# Editing an antibody against a radical SAM protein

The target is a radical SAM protein, or possibly one domain of it: MTNKDIYVIIQSSINGDGLYYPAISIYFSGCDKVHKCFNCHNPEMQQLNYGFKTNTHSLIKDIEQILASWLNIYPTVAICYVGGEALAKWNRVATLEISKYFKEAYKEQIKNIFYSWRYLEDLQEIKKYIKYMDLGVLGEFKQELFQENHIPASSNQYIYDFKNNKKIKDIIKEEY

The starting antibody Fv, numbered sequentially along each chain: VH: EVQLQQSGAELVKPGASVKLSCTASGFTDDFYFIHWVKQRPEQGLEWIGRIHPELGIIKYDPKFQGKATITADTSSNSAYLQLSSLTSEDTAVYYCSRLGDSGALAYWGQGTLVTVSA VL: DIQMTQSPSSLSASLGGKVTITCKASQDIKNNLAWYQHKPGKGPRLLIHYASKLQPGIPSRFSGSGSGRDYSFSISNLEPEDIATYYCLQELPPDTFGGGTKLEIK

Predicted starting complex, target first:
Amino acid sequence: MTNKDIYVIIQSSINGDGLYYPAISIYFSGCDKVHKCFNCHNPEMQQLNYGFKTNTHSLIKDIEQILASWLNIYPTVAICYVGGEALAKWNRVATLEISKYFKEAYKEQIKNIFYSWRYLEDLQEIKKYIKYMDLGVLGEFKQELFQENHIPASSNQYIYDFKNNKKIKDIIKEEY
Amino acid sequence: EVQLQQSGAELVKPGASVKLSCTASGFTDDFYFIHWVKQRPEQGLEWIGRIHPELGIIKYDPKFQGKATITADTSSNSAYLQLSSLTSEDTAVYYCSRLGDSGALAYWGQGTLVTVSA
Amino acid sequence: DIQMTQSPSSLSASLGGKVTITCKASQDIKNNLAWYQHKPGKGPRLLIHYASKLQPGIPSRFSGSGSGRDYSFSISNLEPEDIATYYCLQELPPDTFGGGTKLEIK
């Protein structure tokens, strides 16, 4: 374990990044996409060194405390890897180490879910860094393909199930 | 080539403490959790707990809380099981184990016999 | 803690035969279950992981199945080296072994 230094924001939500699951989300700073997405949902997270500086050991311990409390209430909790880009060159080692820890420690009590501008074909060269991921929300957000009340938010994006090696249906939010 | 080598058999008196060791070799950057398992004579296997040596995060089965203390030393690639206030119920073989690539306990030590005798 | 009920506690079978061992969990364990062979004087040997997946190097006459709370393990074409005690292990912490099944071959 390299205990890599990273810049992140941690948030938790019941109906957010975790798709079907209550989530503990790690918002990684910086994005390695050459042309940044227009109307990015996390524009502050595109900056390098945004958020607070931490390391993999401290971050795992912080998430562990929240998770221990939530697993008393929820049968399954998502750990989400979001922000700028969790698979950026400066974030991907930490993403691997954290996802490995939680998958090995909690097995199917947790779901590792990541969001990336990358499509499935773009992941082949960095496949080892997603070894412990259950689901991925793949593809860059495109405003011209926006789908109201959908997850993912634009029709070029998709949810991929790495355990079953298939795309799964979009999640449709109820309107109120 | 990959091995978990455990310390030798122990003969100890009731009320004493004993510390067992488990040393990993042939593993590199994938050394994570070490688990401890107990087997009493003519009994089944019991999970005691686990440690993540680098993080120092430990989990025990509630039955062993207060009886067992698990520690680790990353510099020697070793994990330890300390048993306190020994009774005849502590007479057992103790195994250490480590996860394999499958996520299941694939690597096992040879076991250490602890005999508690007056 | 999740309780594991393993059945039977012992069984005897003929060479070349087939045996089936079951484990029932007190709650859904989502296929987080492994099967082990244990012989005196040696550490346990992993046979099956994730309920049904054969560990590399293990003969295909060993098999596992099940989901939810109910899991089964079978050995076909029994051989003399299969004399051992077999355990299931549920892997949602704290982990729990089944009570074991002693297999004899007559």

All structures and binding outcomes here are computational predictions, and none has been measured.

## Trial 1

What happens on changing heavy phenylalanine 31 to aspartate and heavy leucine 55 to valine? Phe31, in CDR-H1, has no lasting contact. Leu55, in CDR-H2, rests against target Met1, His57, Ile60 and Tyr101, and its backbone hydrogen-bonds to target Lys61.

The pair is expected to help binding, and this design becomes the parent, the one that receives the next edits. Heavy Asp31 hydrogen-bonds through its backbone to target Lys100. Heavy Val55 loses Met1 and the hydrogen bond but sits against target His57, Ile60, Lys61 and Tyr101, while heavy Ile57 shifts from target Tyr101 to Lys61 and Glu64. An acid near a lysine and a compact side chain against the helices could both contribute.

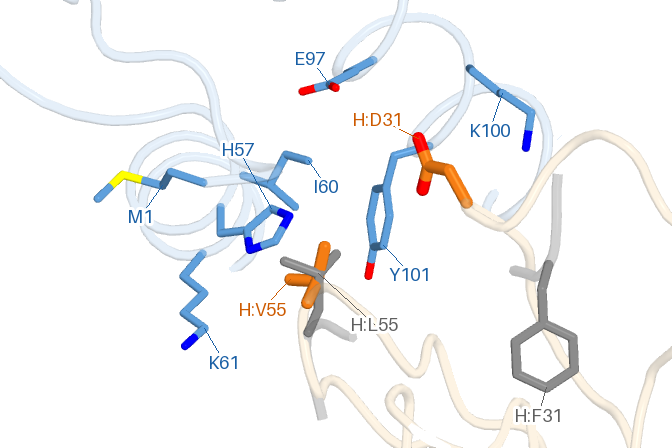
Heavy leucine 55 to valine and phenylalanine 31 to aspartate, with old side chains gray, new ones orange and target residues, including Ile60, Lys100 and Tyr101, blue. These views use one predicted model apiece and draw its polar contacts as dashes; the discussion ignores those that don't recur across predictions.

## Trial 2

Heavy Tyr32 only grazes target Lys100 and Glu104, while heavy Phe33 lies against target Tyr101, Glu104 and Ala105. How does the design fare with heavy tyrosine 32 to phenylalanine and phenylalanine 33 to arginine?

These edits are predicted to be strongly deleterious, and the parent stays. No reliable complex emerges, so there are no new contacts to inspect. Replacing a well-seated ring with a flexible, charged chain is a plausible cause, although the lost hydroxyl could matter too.

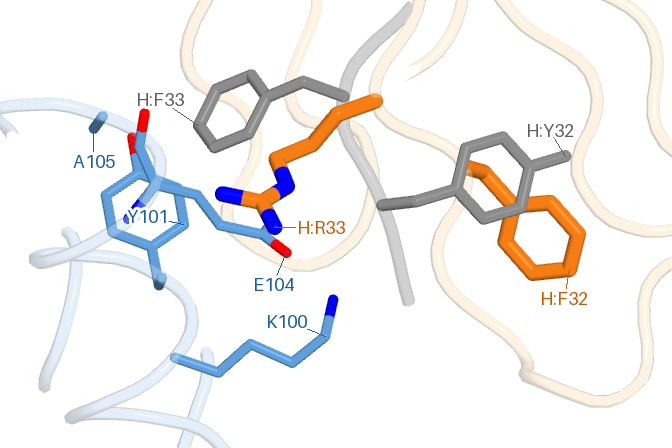
Heavy phenylalanine 33 to arginine and tyrosine 32 to phenylalanine, overlaid on the parent's pose near target Tyr101, Glu104 and Ala105.

## Trial 3

This trial changes heavy aspartate 29 to asparagine, tyrosine 32 to isoleucine and phenylalanine 33 to glutamate, plus light leucine 92 to isoleucine. Asp29 forms a salt bridge with target Lys100, Tyr32 and Phe33 sit as before, and Leu92, in CDR-L3, touches target Gln109. What follows?

The set is expected to hurt badly and is dropped, with its placement on the target uncertain. Asparagine cannot form the salt bridge, and glutamate would bring negative charge near target Glu104. Either might contribute.

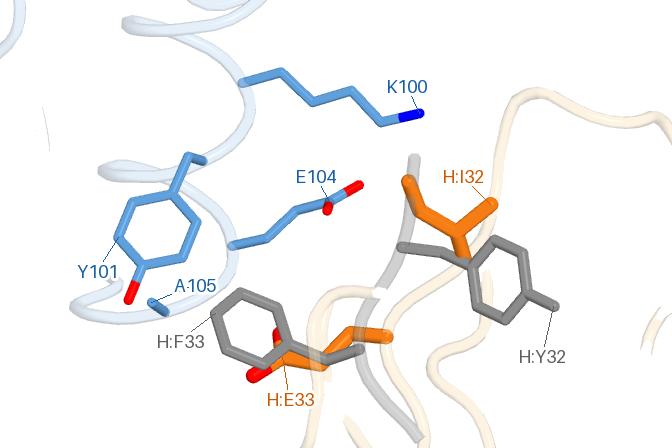
Heavy phenylalanine 33 to glutamate and tyrosine 32 to isoleucine, with target Lys100, Tyr101, Glu104 and Ala105.

## Trial 4

Heavy Phe33 shares target Glu104 with heavy Leu99 of CDR-H3. What if one grows and the other shrinks, through heavy phenylalanine 33 to tryptophan and leucine 99 to alanine?

The prediction is strongly deleterious, with no dependable binding geometry, so the parent is kept. Tryptophan may be too large for this spot, and alanine may leave a gap that the bigger ring cannot fill.

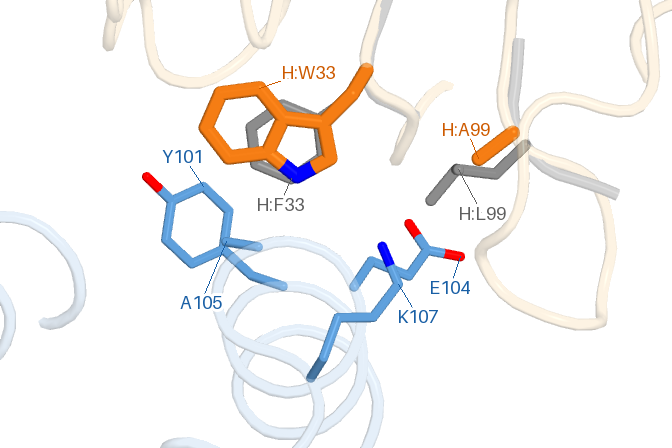
Heavy phenylalanine 33 to tryptophan and leucine 99 to alanine, with target Tyr101, Glu104, Ala105 and Lys107.

## Trial 5

Heavy Val55 contacts target His57, Ile60, Lys61 and Tyr101, and light Asn32, in CDR-L1, touches target Glu108. What is the effect of heavy valine 55 to isoleucine with light asparagine 32 to tyrosine?

The edits are expected to hurt and are discarded. Yet heavy Ile55 adds target Met1, and light Tyr32 lies against target Lys107 and Glu108, hydrogen-bonding to the latter. Heavy Asp31 gains a salt bridge to target Lys100, while heavy Asp101 loses one to target Lys131. These contacts do not clearly explain the decline.

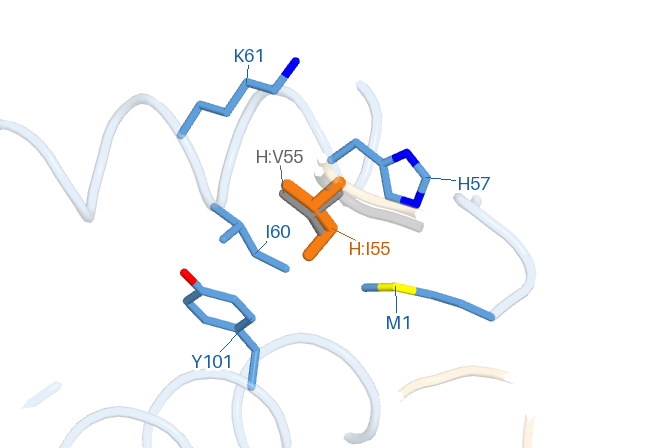
Heavy valine 55 to isoleucine among target Met1, His57, Ile60, Lys61 and Tyr101.

## Trial 6

Next come heavy aspartate 29 to glutamate, valine 55 to asparagine and leucine 99 to tyrosine, with light tyrosine 50 to lysine. Asp29 pairs with target Lys100, Val55 occupies the patch around target Ile60, Leu99 meets target Glu104, and Tyr50, in CDR-L2, brushes target Glu108 and Lys163. How do these exchanges turn out?

They are predicted to be highly deleterious and are not kept. Heavy Glu29 scarcely reaches Lys100, heavy Asn55 loses Ile60 and Tyr101, and light Lys50 finds no stable partner. The salt bridge from heavy Asp101 to target Lys131 also goes. These losses apparently outweigh new hydrogen bonds from heavy Tyr99 to target Lys107 and the Glu104 backbone, and from the Asn55 backbone to target Lys61.

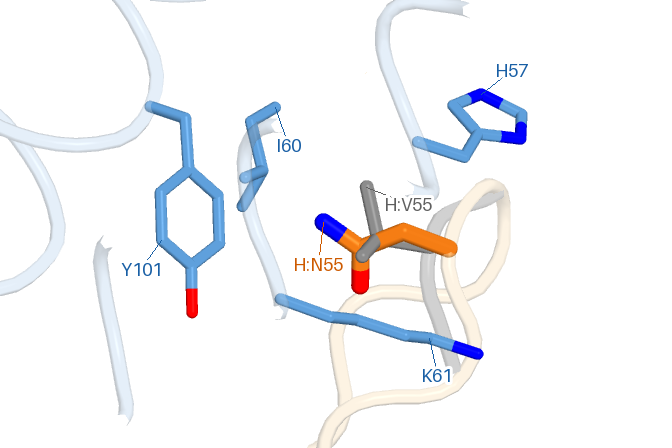
Heavy valine 55 to asparagine beside target His57, Ile60, Lys61 and Tyr101.

## Trial 7

Heavy Ile34 has no regular contact with the target, and light Asn32 touches target Glu108. What comes of heavy isoleucine 34 to methionine and light asparagine 32 to glutamate?

The combination is predicted to be beneficial and becomes the parent. Heavy Met34 likewise has no steady partner. Light Glu32 rests against target Lys107 and Glu108 and hydrogen-bonds to the Glu108 backbone. That bond and the nearby lysine may offset having two acids close together, though an indirect effect of Met34 is possible.

Light Tyr50 also settles against Glu108. Heavy Asp31 gains its salt bridge and heavy Asp101 loses its own, but both happened in trial 5, so they cannot alone explain the result.

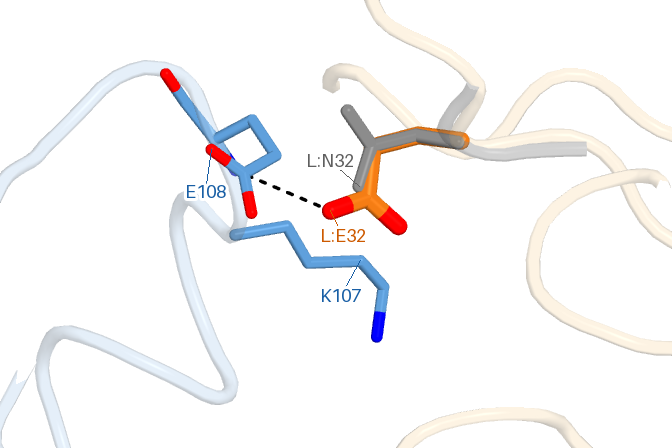
Light asparagine 32 to glutamate next to target Lys107 and Glu108.

## Trial 8

Consider heavy aspartate 30 to threonine and proline 53 to leucine, with light glutamate 91 to alanine and aspartate 95 to glutamate. Of the old residues, only light Glu91 has a steady contact, against target Lys107. Does the interface respond?

These edits are expected to help, and all four pass into the new parent. Heavy Thr30 and Leu53 make no lasting contact, and light Ala91 and Glu95 just graze Lys107. Heavy Glu54 gains a hydrogen bond to the target Met1 backbone, while light Lys30 loses one to target Thr76. The direct contacts explain little, so the gain may come from altered loop shapes.

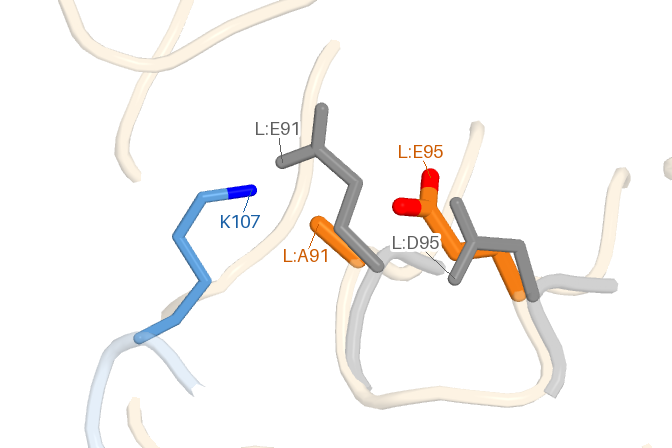
Light glutamate 91 to alanine and aspartate 95 to glutamate around target Lys107.

## Trial 9

What about heavy phenylalanine 33 to tyrosine, valine 55 to methionine and leucine 99 to isoleucine, with light tyrosine 50 to arginine? Phe33 covers target Tyr101, Glu104 and Ala105, Val55 now meets target Met1, Ile60, Lys61 and Tyr101, and Leu99 touches Glu104. Tyr50 contacts target Glu108 and Lys163, hydrogen-bonding to the lysine.

The set is expected to hurt greatly, leaving the parent in place. Heavy Tyr33 hydrogen-bonds to Tyr101 but loses Glu104, heavy Met55 adds target His57, and heavy Ile99 keeps Glu104. Light Arg50 loses Lys163, perhaps through charge repulsion. Contacts also vanish between heavy Ile57 and target Lys61, light Leu92 and target Gln109, and light Pro93 and target Tyr106, suggesting a poorer overall fit.

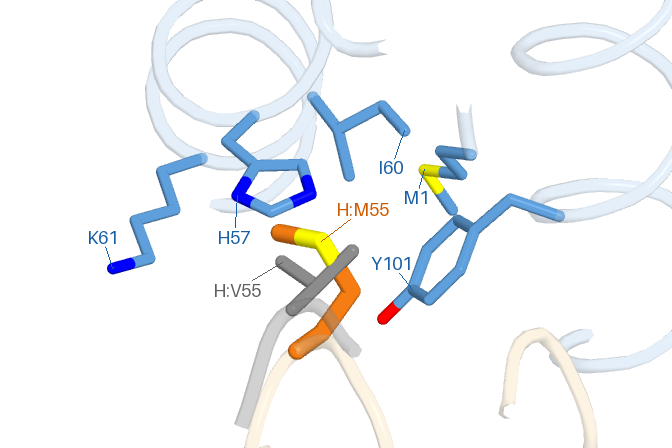
Heavy valine 55 to methionine among target Met1, His57, Ile60, Lys61 and Tyr101.

## Trial 10

Light Ala91 skims target Lys107, and light Leu92 touches target Gln109. What does enlarging both do, through light alanine 91 to leucine and leucine 92 to phenylalanine?

This is predicted to be deleterious, so the parent stands. Light Leu91 presses against Lys107, and light Phe92 spans target Lys107, Glu108 and Gln109. Light Lys30 regains its hydrogen bond to target Thr76, while heavy Glu54 loses its bond to target Met1, reversing the exchange in trial 8. Bulk against this polar loop may shift the antibody unfavorably.

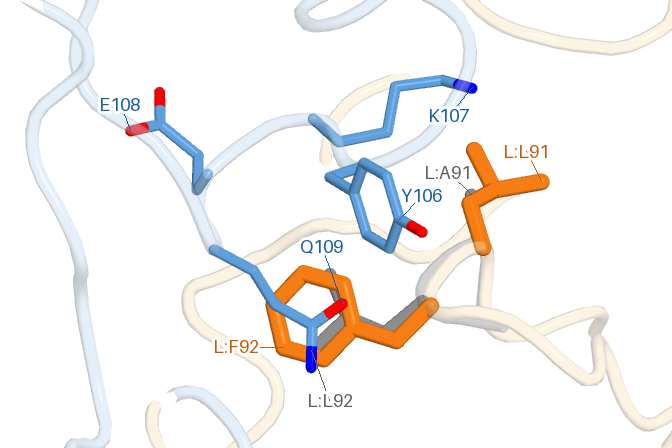
Light leucine 92 to phenylalanine and alanine 91 to leucine along target Tyr106, Lys107, Glu108 and Gln109.

## Trial 11

Here the edits are heavy aspartate 31 to tyrosine, arginine 50 to serine and aspartate 101 to leucine, plus light tyrosine 50 to phenylalanine. Asp31 touches target Met1 and holds target Lys100 by a salt bridge and a backbone hydrogen bond. Arg50 hydrogen-bonds to the target Ala105 backbone, Tyr50 bonds to target Lys163, and Asp101 has no steady partner. What is the result?

The prediction is severely deleterious, without a trustworthy pose, and the edits are set aside. Removing the acid, the long arginine and the tyrosine hydroxyl probably strips away several polar anchors at once.

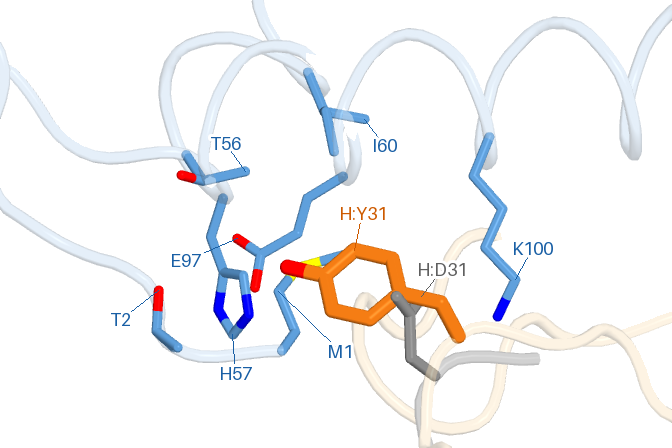
Heavy aspartate 31 to tyrosine, overlaid on the parent's pose near target Met1, Glu97 and Lys100.

## Trial 12

How does the heavy chain take phenylalanine 33 to tyrosine, glutamate 54 to arginine, valine 55 to isoleucine and glycine 103 to alanine? Phe33 and Val55 both contact target Tyr101, Glu54 hydrogen-bonds to the target Met1 backbone, and the Gly103 backbone bonds to target Lys107.

These edits are expected to hurt substantially and are not adopted. The complex is too uncertain to read contacts from. Arginine cannot accept a hydrogen bond as glutamate does, and alanine may restrict a backbone shape that glycine allows, but neither effect is isolated.

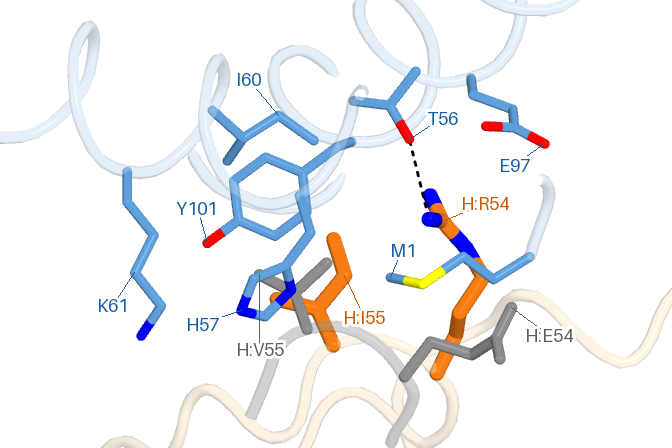
Heavy valine 55 to isoleucine and glutamate 54 to arginine, with target Met1, His57, Ile60 and Tyr101.

## Trial 13

This trial combines heavy aspartate 31 to phenylalanine and glutamate 54 to glutamine with light glutamate 32 to asparagine and proline 93 to valine. Asp31 engages target Lys100 and Met1, Glu54 bonds to Met1, Glu32 contacts target Lys107 and Glu108, and Pro93 rests on target Tyr106. Where does that leave the design?

It is predicted to be strongly deleterious, yields no convincing complex and is dropped. Three acids disappear, two by returning to the starting residues, so lost polar contacts are a likely factor. Replacing proline may also loosen CDR-L3.

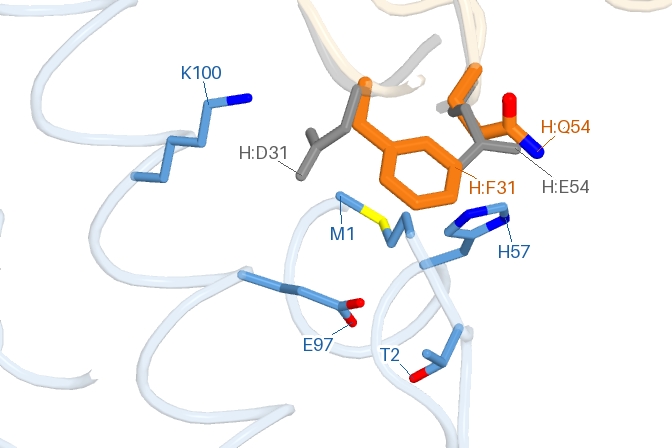
Heavy aspartate 31 to phenylalanine and glutamate 54 to glutamine, overlaid on the parent's pose near target Met1, Glu97 and Lys100.

## Trial 14

Heavy Glu54 bonds to the target Met1 backbone, and light Leu92 meets target Gln109. What happens with just heavy glutamate 54 to glutamine and light leucine 92 to tryptophan?

The pair is expected to hurt markedly, with no reliable pose, and the parent remains. Tryptophan may crowd the target loop, while glutamine may be a weaker partner for Met1. Both positions have also changed in other unfavorable trials, so neither can be singled out.

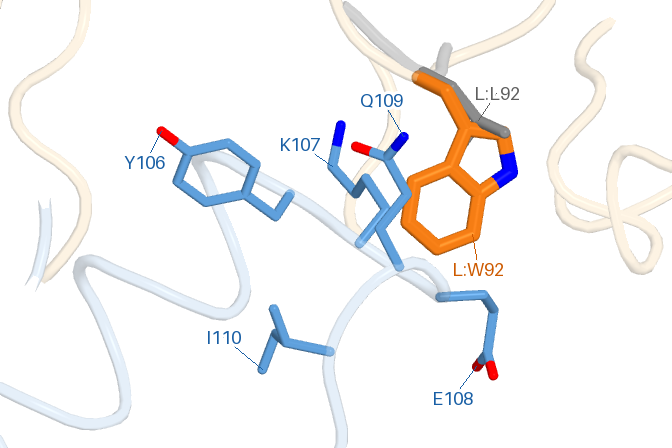
Light leucine 92 to tryptophan, overlaid on the parent's pose near target Lys107, Glu108 and Gln109.

## Trial 15

Heavy Leu99 lies against target Glu104, while light Glu32 touches target Lys107 and bonds to the backbone of Glu108, close to its negative charge. How do heavy leucine 99 to glutamine and light glutamate 32 to arginine perform?

They are predicted to be highly deleterious and are discarded. Heavy Gln99 trades packing for a hydrogen bond to the Glu104 backbone. Light Arg32 does not pair with Glu108, instead touching Lys107 and bonding to the target Tyr106 backbone. Heavy His52 gains a hydrogen bond to Glu104, but heavy Asp31 loses target Met1 and Lys100, and heavy Glu54 approaches the like-charged target Glu97. The antibody seems to shift at the expense of its existing anchors.

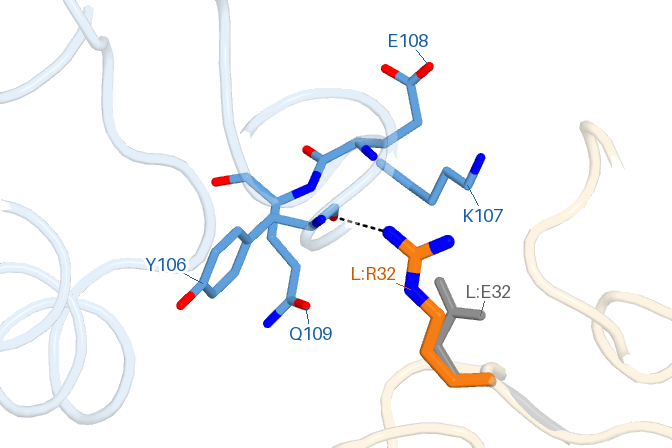
Light glutamate 32 to arginine beside target Tyr106, Lys107 and Glu108, with the parent overlaid on the new pose.

## What the predictions favor

The best design comes from trial 8, carries the edits of trials 1, 7 and 8, and is predicted to bind far better than the start, with a confidently modelled interface: VH: EVQLQQSGAELVKPGASVKLSCTASGFTDTDYFMHWVKQRPEQGLEWIGRIHLEVGIIKYDPKFQGKATITADTSSNSAYLQLSSLTSEDTAVYYCSRLGDSGALAYWGQGTLVTVSA VL: DIQMTQSPSSLSASLGGKVTITCKASQDIKNELAWYQHKPGKGPRLLIHYASKLQPGIPSRFSGSGSGRDYSFSISNLEPEDIATYYCLQALPPETFGGGTKLEIK

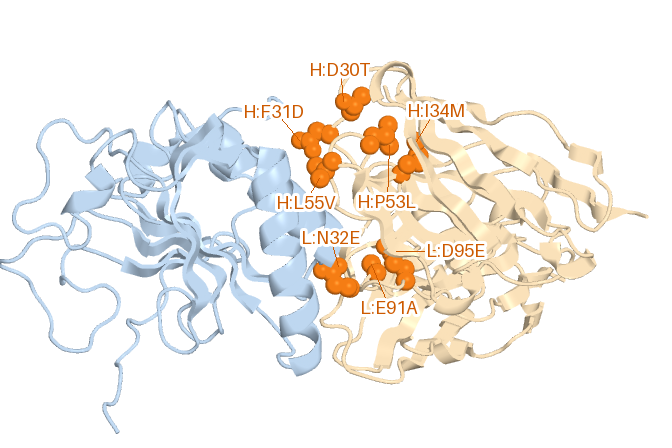
The final complex, with the target pale blue, the binder pale orange and side chains that differ from the start as orange spheres.

Because edits always came in groups, these preferences are inferences. On the target's helices, the predictions favor aspartates at heavy 29 and 31 to pair with Lys100. Around target Tyr101, Glu104 and Ala105 they favor phenylalanine at heavy 33 and leucine at heavy 99, supported by heavy His52 and Arg50. The patch around target Ile60 and Lys61 suits a compact valine at heavy 55, with heavy Glu54 accepting a hydrogen bond from target Met1.

Along the target loop from Tyr106 to Gln109, they favor glutamate at light 32, glycine at heavy 103, and the modest nonpolar side chains of light Ala91, Leu92 and Pro93. Light Tyr50 supplies a ring for target Glu108 and a hydrogen bond for Lys163.

The changes to avoid are removing the acids that face target Lys100, replacing heavy Phe33 or Leu99, enlarging heavy 55 or light 92, and placing positive charge at light 32 or 50. Extra contact alone does not improve predicted binding to this target.